# Designing an antibody Fv against ZapA

The target is the bacterial cell division protein ZapA: MSIMQKPIEVTILGQKFVIKSDSDESYVREVAAFVDQKMNDVLQKTKSVSNLNVAILSAMNIADEYFSYKKKKDQSVQAVEKKIGEMIELVDLHL

The starting Fv, numbered sequentially along each chain: VH: QVQLVQSGAEVKKPGASVKVSCKASGYAFNFYLIHWVRQAPGQRLEWMGDIFPHDGDTGYNQKFKGRVTITRDTSASTAYMELSSLRSEDTAVYYCAREFSGAYVSWGQGTLVTVSS VL: DIVMTQSPLSLPVTPGEPASISCRSRQSLLSWLGIARLAWYLQKPGQSPQLLIYKGSDRASGVPDRFSGSGSGTDFTLKISRVEAEDVGVYYCFQSLYLPDTFGGGTKLEIK

The predicted pose of the binder on its target:
């Protein structure tokens, strides 16, 4: 069985790219729009005009946001577990 | 242009529930966190929780644990916040907001929820 | 919860003069890459908050250049170089590095 990948045209930093994917077209376009917004934010804040530098900085920012989000979620879970444990311990002392 | 349009003001009695909607347009709804923030009269802004619309993953402020449920409908580009077991202290303006790069860059107009006996 | 301490609480200013608002936390608000997860909002009377500064010093789109943000990992400052009448409202600092996301207590800027 062959799986056909559809060519999907997206625009990033004002440039057109063709992405071949068997994913849903709307998903690919939404990811591209997200990346485009990140790159335009970097472009406006950097003194460099190099598209390569913009791409590298954007990748670093995306990675930083990903790891920050993971760390944030882990700390929230740990805080809840600690609070529940303290409440259980308090109940045991009064039984 | 990015817009977050919230449902209208609500008047509720203590013990009831309220569900506020937030319809998004002008951006890729699935890939930006939507946050819910409230502001009681004369008080600071208070974060309630968030949702990542793509997978529906939520985070909640423990202050509201058990009373807040955040959901979304991706086909309608709409997020919802439901607050149950309402108390008079829950009288506030409730906002939805879209996150970009760790900040809330777009805000809904706010929904006044009044809880009175 | 990360406490965001603002000062002053009230800031009466003569139009045309500068204003400065401080925000402090006990914990660093820098990500592992050194990016501040610190923002400033203005809430004008009767309106939703609006973003002024994110990442500690980056101006949001459409925000005049008289607004600037600076700071270290625990000590941040919002400056308005020349206050205008339209700047009246409550200013909030905000952190998003740790759950729950938290806001400062606010600084009410008023015209003298």

All structures and outcomes here are computed predictions, not measurements.

## CDR-H1 and the light-chain contacts

Round 1 makes the replacements VH A28→Y and Y32→F. In CDR-H1, A28 rests against ZapA E30, while Y32 touches ZapA F34 and hydrogen-bonds to Q37. Is the pair predicted to give ZapA a stronger partner?

No, a weaker one, with no reliable placement of the Fv. Losing the tyrosine hydroxyl may matter, but neither replacement is isolated.

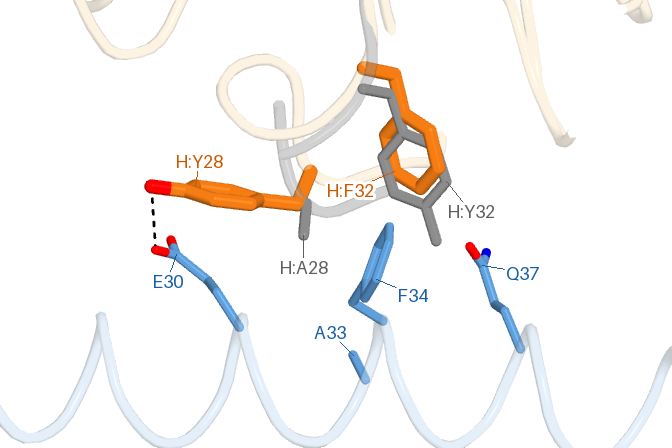
VH Y32→F and A28→Y near ZapA E30, A33, F34 and Q37, with old side chains gray, new ones orange and target residues blue. Dashes in these pictures mark polar contacts in a single prediction; the text follows the consensus of the predictions, so the two can differ.

Round 2 pairs VH A28→Y with VL S31→T, where the CDR-L1 serine hydrogen-bonds to ZapA D64. Does this variant outperform the starting design in the model?

No, it is on par. Threonine keeps the bond, and VH Y28 spreads over ZapA R29, E30 and A33, while VH D57 loses its salt bridge to ZapA K73. The tyrosine seems tolerated, which casts suspicion on VH Y32→F in round 1.

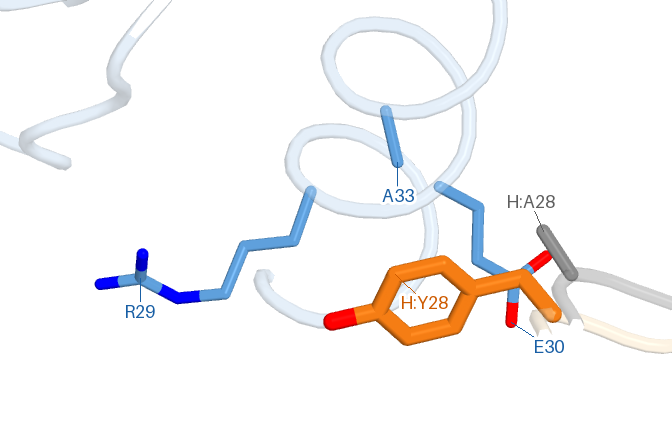
VH A28→Y beside ZapA R29, E30 and A33.

Round 3 tries VL Y54→D and D58→Y. Both original residues touch ZapA K45, and the framework Y54 also hydrogen-bonds to ZapA D41. Does predicted binding go up, down or stay flat?

Sharply down, with no dependable pose. An aspartate beside ZapA D41 plausibly brings repulsion, though the other replacement may contribute.

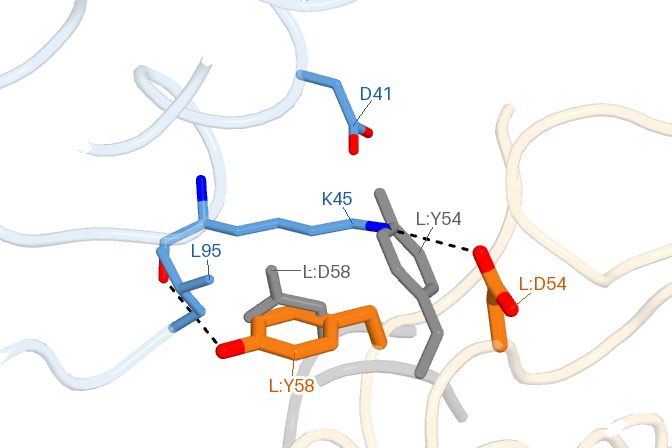
VL Y54→D and D58→Y with ZapA D41 and K45.

Round 4 combines VH A28→Y, at the ZapA E30 contact, with VL L99→E, whose CDR-L3 leucine lies against ZapA K72 and S76. Is the Fv expected to stick better?

Yes, and this becomes the best design so far, with both replacements carried forward. VH Y28 touches ZapA E30 and A33. VL E99 forms a salt bridge with ZapA K73, as does VH D50 in place of D57. Given round 2, matching an acid to this lysine-rich patch is the likelier cause.

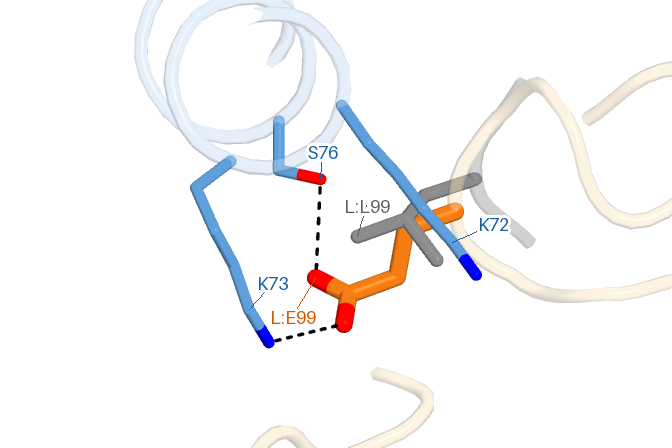
VL L99→E beside ZapA K72, K73 and S76.

## The loops along ZapA's helices

Round 5 introduces VH F31→G and VL S96→G. The phenylalanine covers ZapA Y27, E30 and V31, and the serine's backbone bonds to ZapA K72. Does the model find a stronger partner than the best design so far?

No, a weaker one. VL G96 keeps the backbone bond, but VH G31 makes no lasting contact, so stripping the ring from a largely nonpolar patch is the likelier cost.

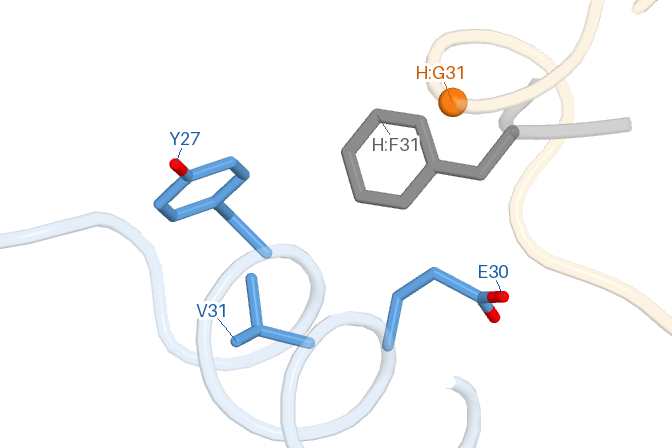
VH F31→G facing ZapA Y27, E30 and V31.

Round 6 makes VH N30→H, at a hydrogen bond to ZapA E30, and VL E99→T, at the salt bridge to ZapA K73. Is this variant predicted to outperform the best design so far?

No, it underperforms. Histidine preserves the first bond, whereas threonine offers only a backbone bond to ZapA Q75. The missing negative charge probably explains the decline, in line with round 4.

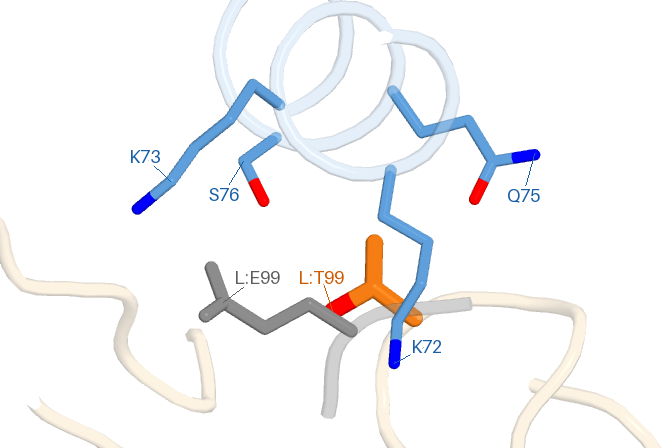
VL E99→T among ZapA K72, K73, Q75 and S76.

Round 7 tests VH F100→H and VL R59→Y. The CDR-H3 phenylalanine lies across ZapA Q37, K38 and D41, and the CDR-L2 arginine's backbone bonds to ZapA K45. Which way does computed binding move?

Down. VH H100 hydrogen-bonds to ZapA Q37, but VL Y59 holds no steady contact and VL Y54 lets go of ZapA D41 and K45. Disruption around that lysine may be responsible, though either replacement could cause it.

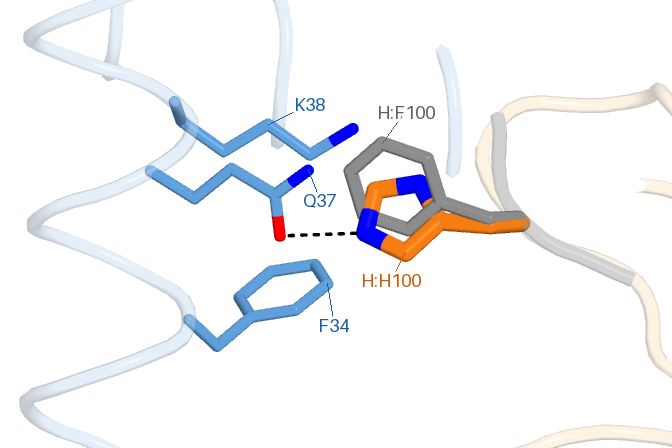
VH F100→H near ZapA F34, Q37 and K38, with the old binder overlaid on the new pose.

Round 8 brings two CDR-L1 replacements, VL L33→A and R37→W. The leucine touches ZapA M60 and D64, and the arginine sits near the like-charged ZapA K72. Should the Fv hold on better, according to the model?

No, it does worse, and the pose shifts. Tryptophan meets ZapA E65 and S68, while alanine keeps D64 but falls short of M60. Either lost hydrophobic contact or the added bulk could be the reason.

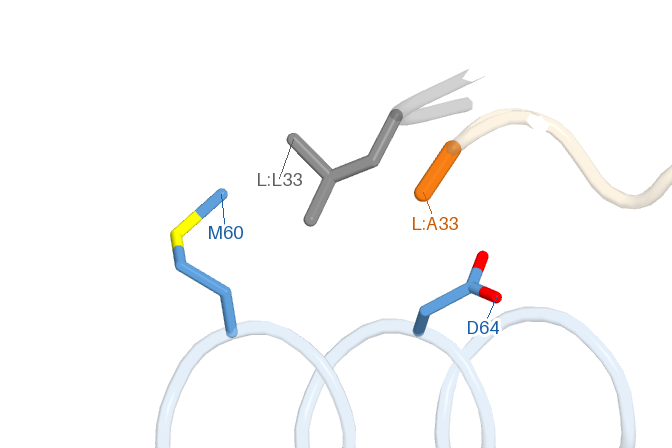
VL L33→A beside ZapA M60 and D64.

Round 9 uses VH Y28→R, where tyrosine touches ZapA E30 and A33, and VL D58→W, where aspartate touches ZapA K45. Is a stronger partner predicted?

No, an equivalent one. Arginine hydrogen-bonds to ZapA S26, and tryptophan covers ZapA D41, V42 and K45, while VH Y32 leaves ZapA Q37. Gains and losses may cancel. Since VL 58 accepts an aromatic ring here, VL Y54→D looks the likelier problem in round 3.

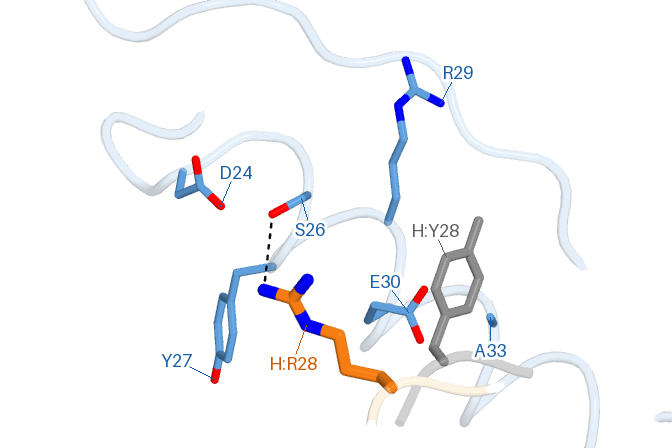
VH Y28→R near ZapA S26, E30 and A33.

Round 10 makes VH Y32→I, at the contact with ZapA F34 and Q37, and VL L33→I, at ZapA M60 and D64. Does this outperform the best design so far in the prediction?

No, it falls behind. VL I33 keeps both neighbours but loses a backbone bond to ZapA D64, and VH I32 only grazes ZapA E30. Together with round 1, this suggests that VH 32 prefers tyrosine.

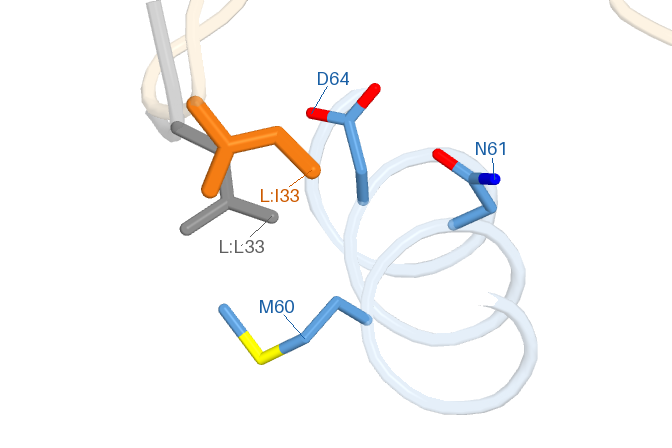
VL L33→I against ZapA M60, N61 and D64.

Round 11 tries VH Y28→E, beside ZapA E30 and A33, and VL R59→M, at the backbone bond to ZapA K45. Is modelled binding up, down or flat?

Flat. Both new residues keep those contacts. VH 28 appears indifferent to charge, and a backbone bond needs no particular side chain, although tyrosine at VL 59 did not retain it.

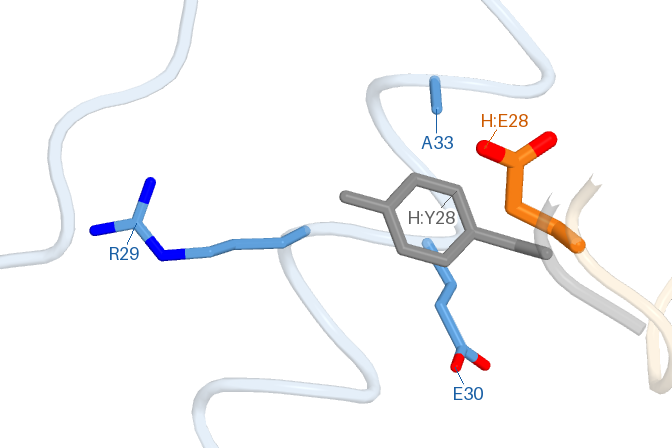
VH Y28→E beside ZapA R29, E30 and A33.

## CDR-H3, CDR-L3 and neighbouring loops

Round 12 makes VH H54→V and F100→S. The CDR-H2 histidine touches ZapA Y27, and the phenylalanine spans ZapA Q37, K38 and D41. Is the Fv expected to stick better?

No, it stays roughly where it was. Valine loses contact, serine only brushes ZapA Q37 and K38, and VL Y54 loses its bond to ZapA D41. New contacts from CDR-L1 may compensate. Neither ring seems essential, so losing VH F100 is unlikely to explain round 7 by itself.

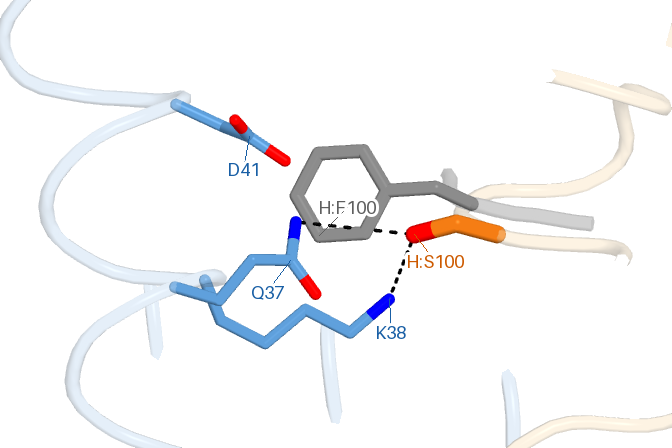
VH F100→S facing ZapA Q37, K38 and D41.

Round 13 pairs VH Y27→S with VH S101→T. The CDR-H1 tyrosine has no steady target contact, while the CDR-H3 serine hydrogen-bonds to ZapA K38 and E65. Does the model give ZapA a stronger partner?

Yes, and both replacements carry forward in the new best design so far. VH S27 still makes no contact, and T101 only skims ZapA K38, D41 and E65, so their own contacts do not explain the gain. CDR-H1 may settle better, as VH Y28 now reaches ZapA R29 and VH N30 adds a backbone bond to ZapA E30.

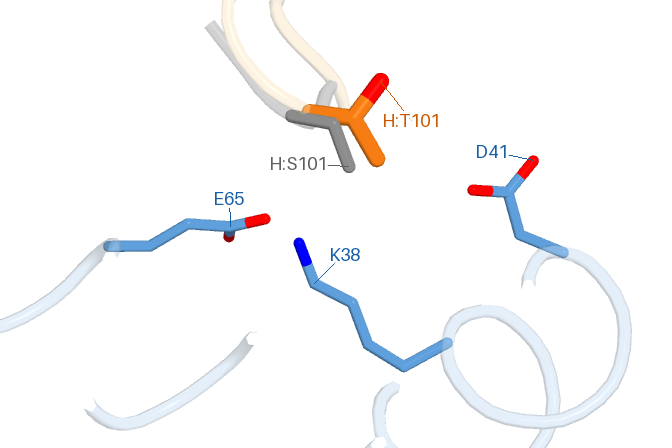
VH S101→T near ZapA K38, D41 and E65.

Round 14 tests VL R37→D and S96→Q. The arginine lies near ZapA K72, to which the serine's backbone bonds. Is this variant predicted to outperform the best design so far?

No, it underperforms. Glutamine keeps the bond, but aspartate finds no partner. VL K55 switches its salt bridge from ZapA D41 to E65, and VL L33 loses its backbone bond to ZapA D64. As in round 8, disturbing the surrounding loops may outweigh removing a like-charge pair.

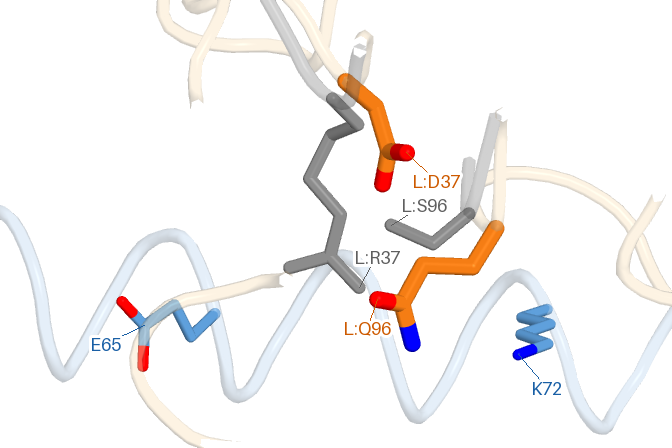
VL S96→Q and R37→D with ZapA E65 and K72.

Round 15 changes CDR-L3 with VL L97→M and D101→Y. The leucine lightly touches ZapA S68 and K72, and the aspartate forms a salt bridge with that lysine. Where does predicted binding go?

Far down. Methionine just grazes ZapA K71, tyrosine offers K72 only a hydrogen bond, and VH D50 loses its bridge to ZapA K73. Weaker charge pairing at these lysines is the probable cause.

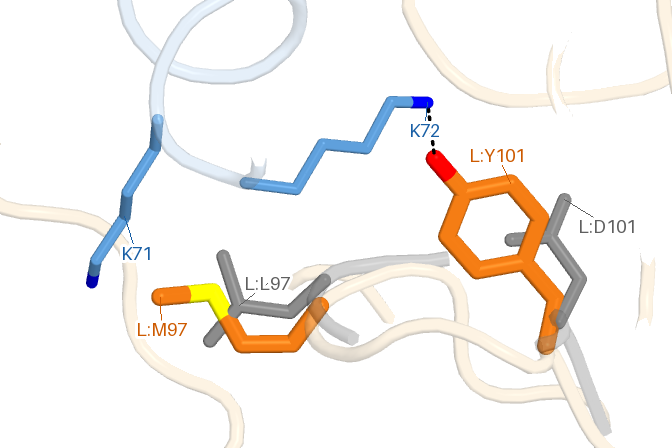
VL L97→M and D101→Y near ZapA K71 and K72, with the old binder overlaid on the new pose.

## What ZapA wants from a binder

The best design overall comes from round 13 and carries VH Y27→S, A28→Y and S101→T with VL L99→E. It is predicted to bind far better than the start, with moderate confidence in the interface.

Its sequence: VH: QVQLVQSGAEVKKPGASVKVSCKASGSYFNFYLIHWVRQAPGQRLEWMGDIFPHDGDTGYNQKFKGRVTITRDTSASTAYMELSSLRSEDTAVYYCAREFTGAYVSWGQGTLVTVSS VL: DIVMTQSPLSLPVTPGEPASISCRSRQSLLSWLGIARLAWYLQKPGQSPQLLIYKGSDRASGVPDRFSGSGSGTDFTLKISRVEAEDVGVYYCFQSLYEPDTFGGGTKLEIK

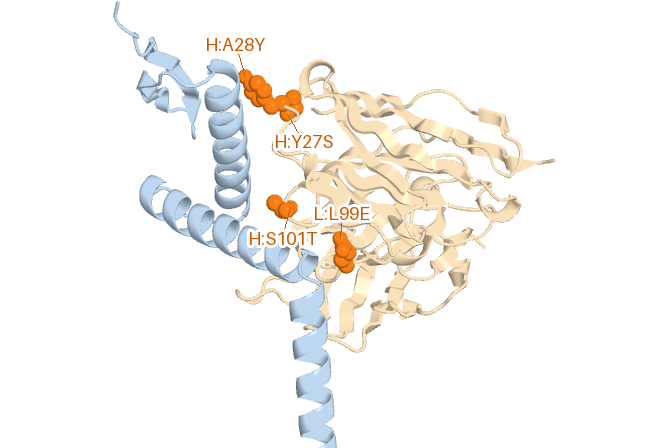
The final complex, with ZapA pale blue, the Fv pale orange and side chains that differ from the start as orange spheres.

Because replacements came in pairs, preferences at single positions are inferences. The predictions favor acids at VL 99 and 101, alongside VH D50, to meet ZapA K72 and K73. They favor phenylalanine at VH 31 over ZapA Y27 and V31, and tyrosine at VH 32 by ZapA F34 and Q37. They also favor tyrosine at VL 54 by ZapA D41 and K45, and leucine at VL 33 against ZapA M60 and D64.

VH 28 accepts varied side chains, and VH 54, VH 100 and VL 58 show some latitude. The predictions argue against neutralizing the CDR-L3 acids, removing the ring at VH 31 or 32, or putting an acid at VL 54. Despite its like-charged neighbour, VL R37 appears best left in place.